Side-chain changes in a minibinder against a Rhodoblastus HicA family toxin

The site on this type II toxin-antitoxin system HicA family toxin from Rhodoblastus posed a mixed chemical problem. A binder had to cover a stretch where glycines leave the backbone exposed, while also accommodating the hydrophobic, histidine and charged side chains around it. All structures and binding outcomes described here came from computational prediction, and none was measured.

Target sequence: MHQHSRKTLHAFFAHPIAGNIDFKDAEHALTGLGALVEPKNGGKVELSLHGQKTQLHCTHHTLTHEDVIHIRKWLESCGITAESFPA

Starting binder, 65 residues: NSAMFRRSLRRANRMIDRSKLSGRRKRRLRRRAKFIIETAAEAGSLKLARSIIAALFKIVRRAIQ

This is the structural model for those sequences.
């Protein structure tokens, strides 16, 4: 469980951009960081961490490249990178 | 050392236990609190660990109110 969530978090920073991040796995990993996940209208969720809010549109089972870049930038604004959880 | 993480989890659990949440919701929230504290304990810096702990208490306060 922790190992899977750590892999999911690292995937947000992968190069080339990861195409295999499942929406449910992303949500779970983010809740471990203390993110509030709040459902919104139109298939969106609001993510809140460290006073930084963003939205993620769940149009697919798997995050698009645009979703991955978006969440990566949000995580960086929260002070989180792949190095934040060393192996 | 682990004292900060143990104290934070004990405090979160006390808040949950004193709340009016159902037993099922209390168990779920205690599991989530444990997961968040374990994540904080794996953080690569004290600053990040503290921020994750702060986020835990925001979640707990929101859930019990």
């Amino acid at each position: 469980m922790h190992q899977h969530s750590r892999k999911t978090l690292h995937a947000f920073f992968a190069h080339p951009i990861a195409g295999n991040i499942d929406f449910k796995d992303a949500e779970h990993a983010l809740t471990g960081l203390g993110a509030l996940v709040e459902p919104k209208n139109g298939g969106k969720v609001e993510l809140s961490l460290h006073g930084q809010k963003t939205q993620l549109h769940c149009t697919h089972h798997t995050l698009t490249h645009e979703d991955v870049i978006h969440i990566r930038k949000w995580l960086e604004s929260c002070g989180i990178t792949a190095e934040s959880f060393p192996a | 050392n682990s004292a900060m993480f143990r104290r934070s989890l004990r405090r979160a659990n006390r808040m949950i236990d004193r709340s009016k949440l159902s037993g099922r919701r209390k168990r779920r929230l205690r599991r989530r609190a444990k997961f968040i504290i374990e994540t904080a304990a794996e953080a690569g810096s004290l600053k990040l660990a503290r921020s994750i702990i702060a986020a835990l208490f925001k979640i707990v306060r929101r859930a019990i109110q």

The starting design, which was the first reference, bound through its second and third helices in the model. Its Phe35, Ile36, Thr39, Ala55 and Ile59 covered the area around target Gly32 and Gly34, while its Leu48 and Ile52 rested against target Phe85. Binder Glu42 formed a salt bridge with target Arg6.

Glu42→Asp/Ala55→Ile greatly decreased predicted affinity. The mutant shortened the acid paired with target Arg6 and enlarged the residue lying on target Gly34. It could not be placed reliably on the target, and this pair alone did not show which change was responsible.

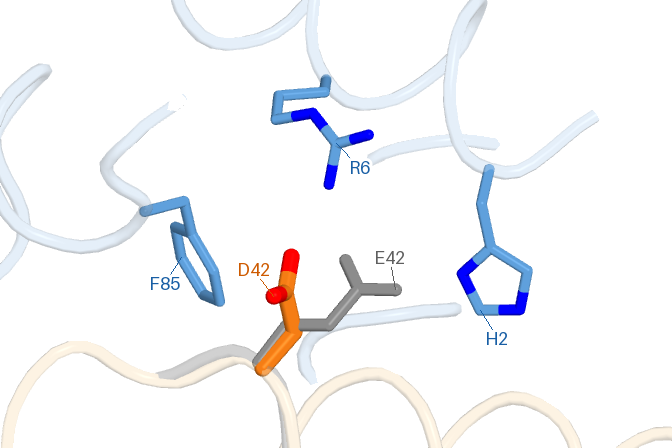
Glu42→Asp overlaid on the reference pose, with the old side chain gray, the new one orange, and target His2, Arg6 and Phe85 blue. Each close-up shows one of several predicted models, with close polar atoms joined by dashes; only those that persist from model to model count as bonds in the text.

Ile52→Trp was predicted to diminish binding sharply. The isoleucine in helix 3 had leaned on target Phe85, and no dependable complex emerged with tryptophan. The much larger indole probably lacked room there.

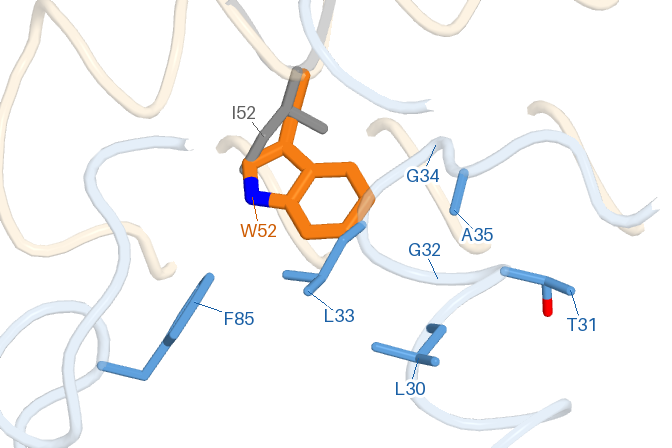
Ile52→Trp overlaid on the reference pose, near target Leu30 to Ala35 and Phe85.

Ala43→Gly/Ser51→Val was expected to hurt badly. Binder Ala43, in the loop between the helices, had only grazed target Ser84 and Phe85, whereas Ser51 had hydrogen-bonded to target His50. The mutant's binding mode was uncertain, and either a looser loop or the lost hydroxyl could have contributed.

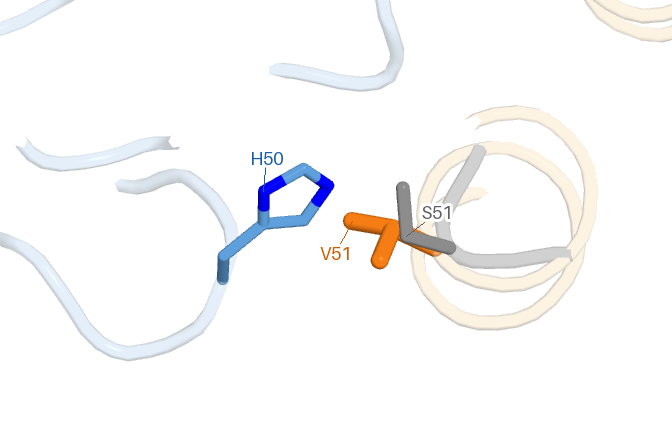
Ser51→Val overlaid on the reference pose, beside target His50.

With Glu42→Tyr/Ala55→Leu, predicted affinity decreased steeply, and no clear binding geometry remained. Tyrosine removed the charge that had paired with target Arg6, and leucine added bulk over target Gly34. Either could have disrupted the interface.

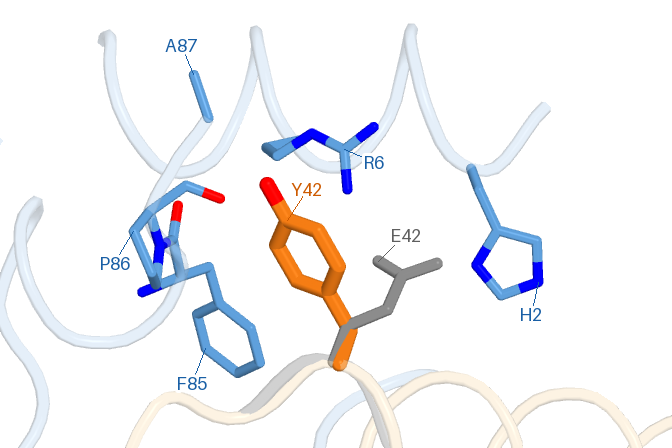
Glu42→Tyr overlaid on the reference pose, near target His2, Arg6 and Phe85.

Glu38→Gln/Arg62→Lys left predicted affinity essentially unchanged and was not kept. Binder residue 38 stayed at the fringe of the target's N-terminus. Lys62 traded arginine's contact with target Leu36 for a salt bridge to the target's Glu38, and binder Lys58 also lost touch with Leu36. These gains and losses may have cancelled.

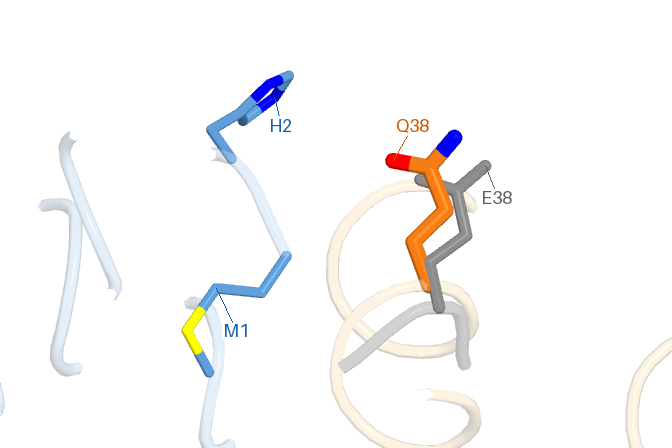
Glu38→Gln beside target Met1 and His2.

Ile36→Trp/Arg62→Ser was predicted to diminish binding greatly. Binder Ile36 had lain across target Gly32 and Gly34, and Arg62 along target Leu36. Crowding against the backbone and loss of the long arginine side chain were both plausible causes, but the modelled complex was too uncertain to distinguish them.

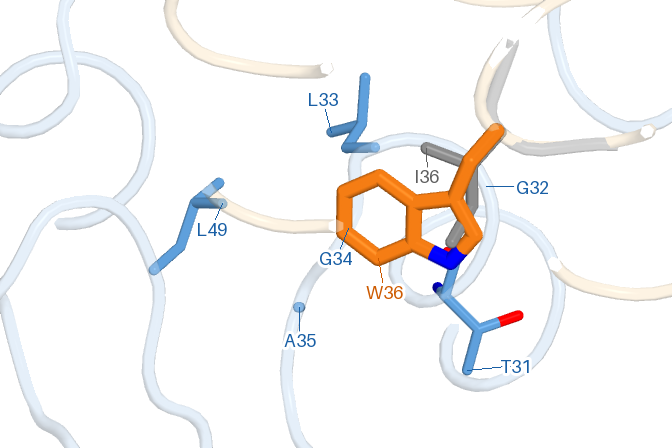
Ile36→Trp overlaid on the reference pose, near target Thr31 to Ala35 and Leu49.

Glu42→Asp alone greatly increased predicted affinity, and this mutant became the reference. Aspartate kept the salt bridge to target Arg6 and also settled against target His2, forming a hydrogen bond to it. Binder Ser51 and Lys58 lost their packing against target His50 and Leu36, respectively. The shorter acid apparently held its charge in a better position, and the result implicated Ile55 in the first mutant's decline.

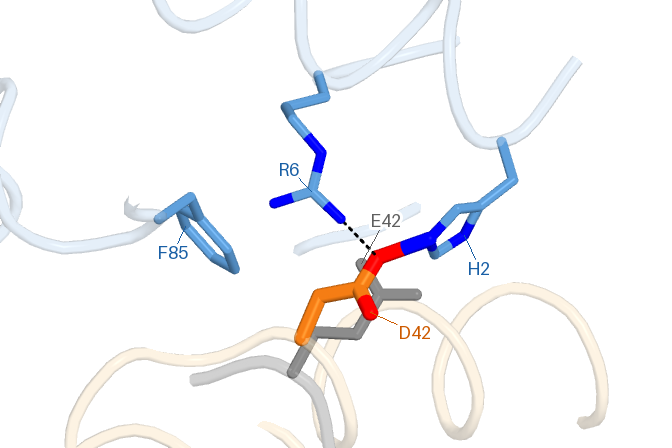
Glu42→Asp among target His2, Arg6 and Phe85.

Asp42→Tyr/Leu48→Lys was expected to hurt severely, and it gave no trustworthy complex. It removed the acid facing target Arg6 and put a charge where leucine had covered target Ser84 and Phe85. Both seemed poor chemical matches, although their effects were not separated.

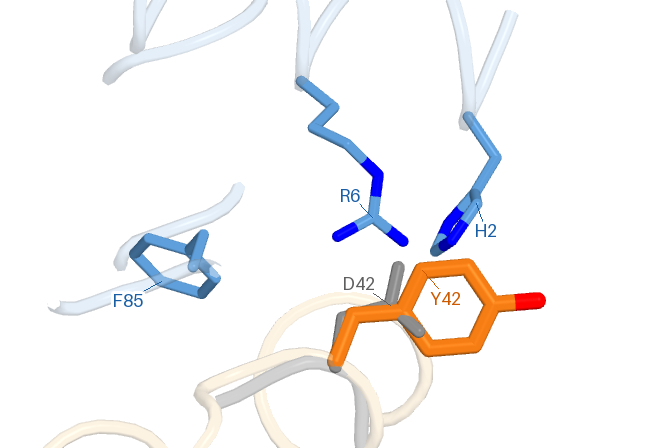
Asp42→Tyr overlaid on the reference pose, near target His2, Arg6 and Phe85.

Asp42→Lys caused a large decrease in predicted affinity. The binder no longer had a well-defined position, probably because a positive charge beside target Arg6 replaced attraction with repulsion.

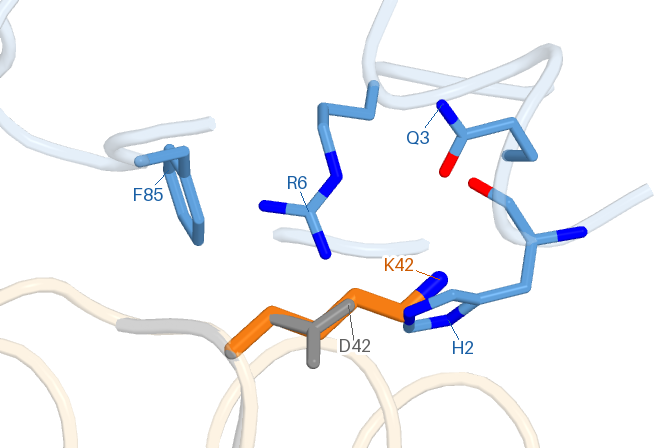
Asp42→Lys overlaid on the reference pose, near target His2, Gln3, Arg6 and Phe85.

Ala55→Leu by itself was predicted to diminish binding drastically. Alanine's methyl group had sat directly on target Gly34, and the leucine mutant could not be positioned with confidence. Glycine lets a helix approach closely, so a larger side chain probably held helix 3 away from the surface.

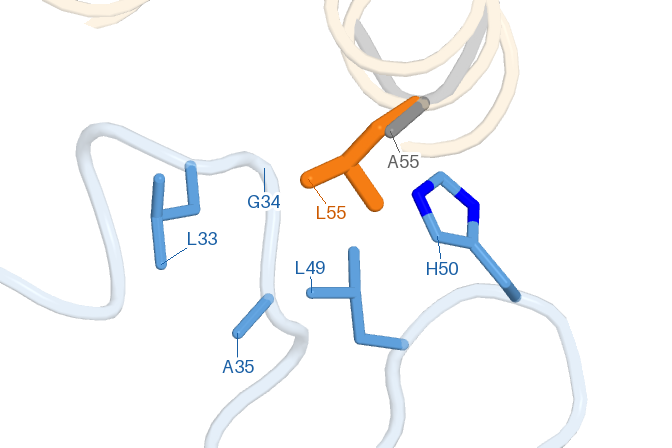
Ala55→Leu overlaid on the reference pose, near target Leu33, Gly34, Ala35, Leu49 and His50.

For Ala55→Val/Arg62→Glu, predicted affinity also decreased sharply, and the arrangement of the complex was unresolved. Even valine may have been too large over target Gly34. However, the new glutamate replaced a residue touching target Leu36 and might also have repelled the target's Glu38.

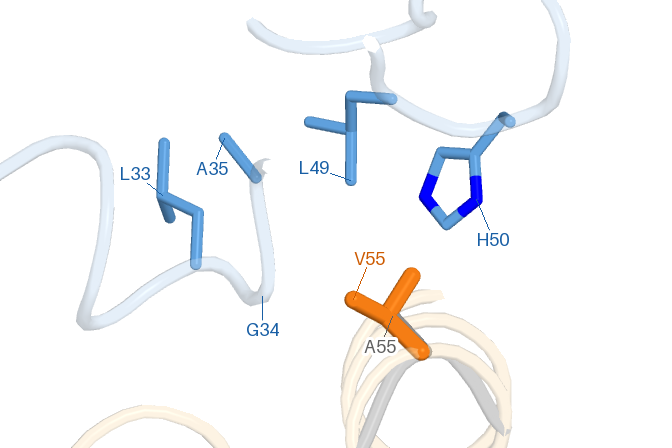
Ala55→Val overlaid on the reference pose, near target Leu33, Gly34, Ala35, Leu49 and His50.

Asp42→Ser/Leu48→Asn was expected to hurt greatly. Serine could not form the salt bridge with target Arg6, and asparagine offered a polar amide where leucine had met target Phe85. No reliable structure showed which loss mattered more.

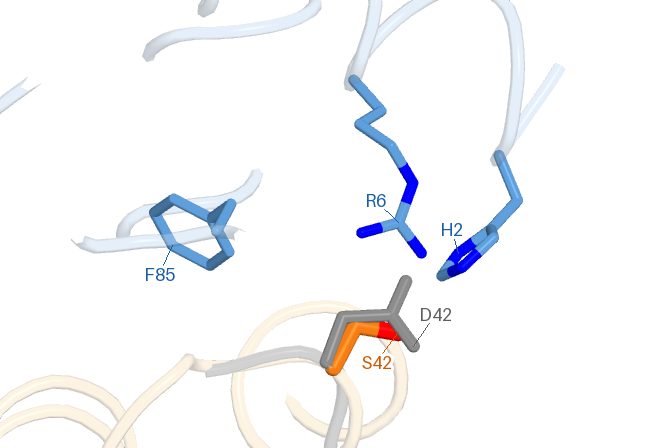
Asp42→Ser overlaid on the reference pose, near target His2, Arg6 and Phe85.

Arg32→Lys/Glu38→Asp was predicted to boost binding, and both helix 2 changes were carried forward. Arg32 had hydrogen-bonded to the backbone of target Ala35, whereas Lys32 lay against target Thr31. Binder Glu38 had merely brushed target His2, but Asp38 formed a hydrogen bond from its own backbone to that of target Met1. This suggested a small adjustment in fit, though neither change could be credited alone.

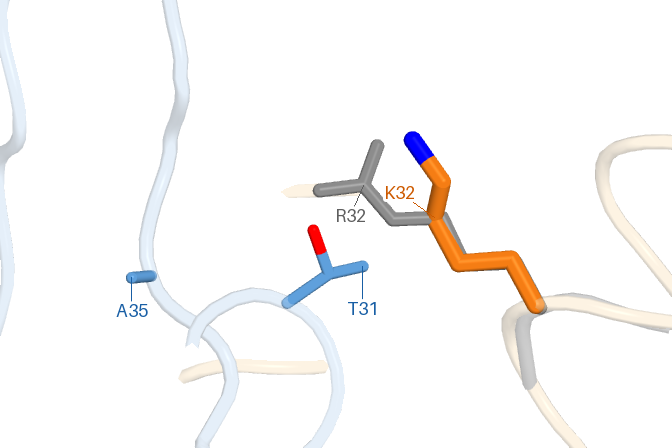
Arg32→Lys beside target Thr31 and Ala35.

Ser51→Gln/Ile59→Val increased predicted affinity and gave the next reference. Ser51 had by then scarcely reached target His50, and the longer glutamine made fuller contact with it. Val59 preserved isoleucine's contacts with target Gly34 and Leu36. The gain could have come from the added reach, the reduced bulk near the glycine, or both.

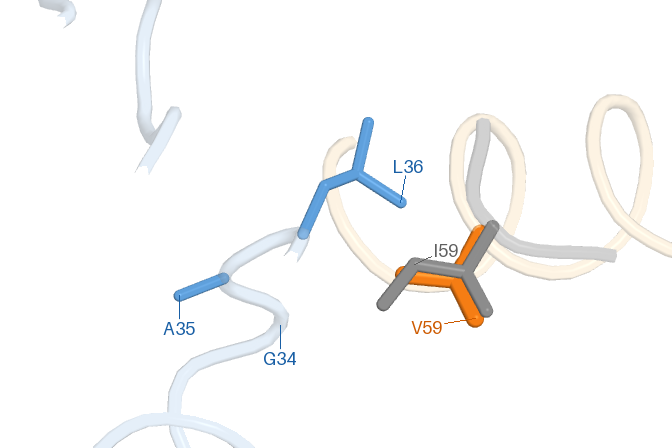
Ile59→Val beside target Gly34, Ala35 and Leu36.

Ile36→Val/Asp42→Glu was predicted to diminish binding greatly. Binder Val36 still covered target Gly32 and Gly34. Glu42 retained the salt bridge to target Arg6, which was all that Asp42 made in this reference, and added packing and a hydrogen bond with target Met1. Binder Val59 lost contact with target Gly34, but the contacts did not readily explain so large a decrease. Its direction agreed with the earlier preference for aspartate, although Val36 may have contributed.

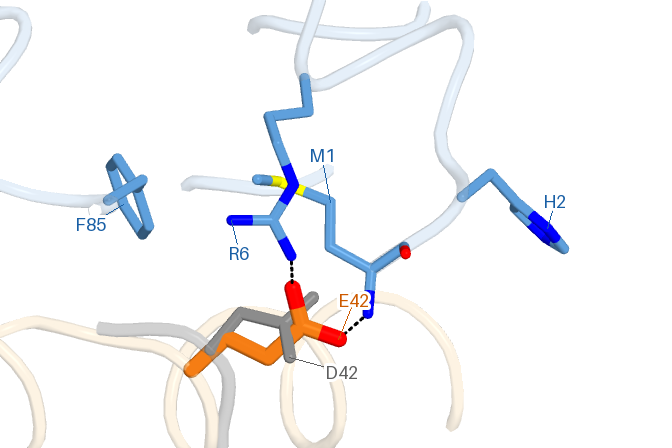
Asp42→Glu among target Met1, His2, Arg6 and Phe85.

Gln51→Met/Ile52→Val decreased predicted affinity. Methionine still lay against target His50, but valine only skimmed target Gly32, Leu33 and Phe85, where isoleucine had fitted closely against the latter two. Weaker hydrophobic packing was a likely cause, though loss of the glutamine amide could not be excluded.

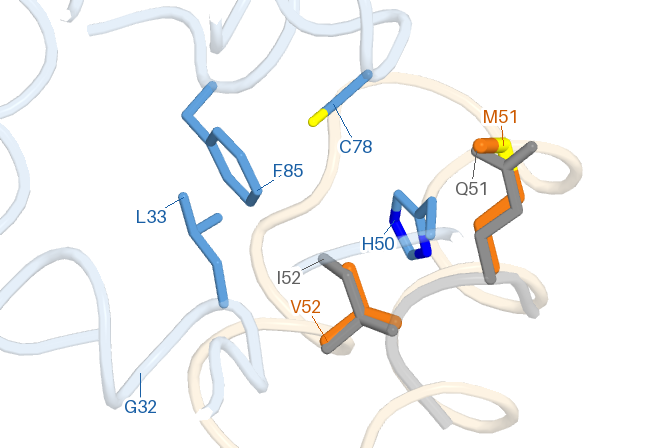
Gln51→Met/Ile52→Val near target Gly32, Leu33, His50, Cys78 and Phe85.

The best design overall carried Arg32→Lys/Glu38→Asp/Glu42→Asp/Ser51→Gln/Ile59→Val. Its predicted affinity was far higher than that of the starting design, and its interface was modelled with confidence.

Final sequence: NSAMFRRSLRRANRMIDRSKLSGRRKRRLRRKAKFIIDTAADAGSLKLARQIIAALFKVVRRAIQ

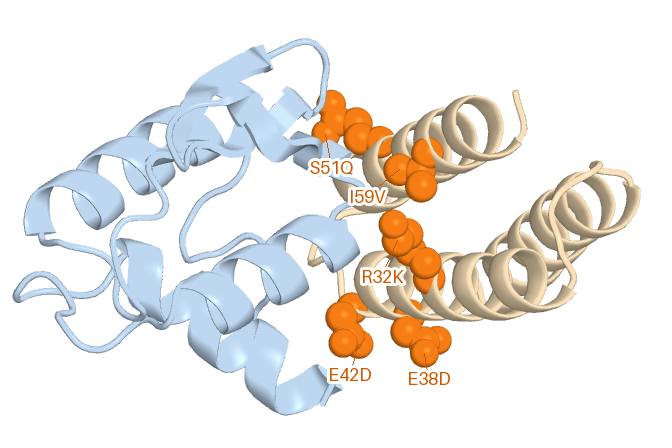
The final complex, with the target pale blue, the binder pale orange and the side chains that differ from the start as orange spheres.

Taken together, the predictions favored a binder that fitted closely over target Gly32 and Gly34, using Phe35, Ile36, Val59 and a small Ala55, with Thr39 hydrogen-bonded to the backbone of Gly32. They favored aliphatic side chains at binder positions 48 and 52 against target Phe85, next to a backbone hydrogen bond between binder Gly44 and target Ser84. The clearest preference was for a short acid, aspartate, at binder position 42 opposite target Arg6. At the edges, binder Lys32, Asp38 and Gln51 were favored, though only within paired changes, and Arg62 supplied a positive partner for the target's Glu38. The predictions argued against a positive charge at binder position 42, leucine or isoleucine at 55, and tryptophan at 52. With less certainty, because other changes accompanied them, they also disfavored neutral residues at 42, polar residues at 48, tryptophan at 36, and valine at 52 or 55.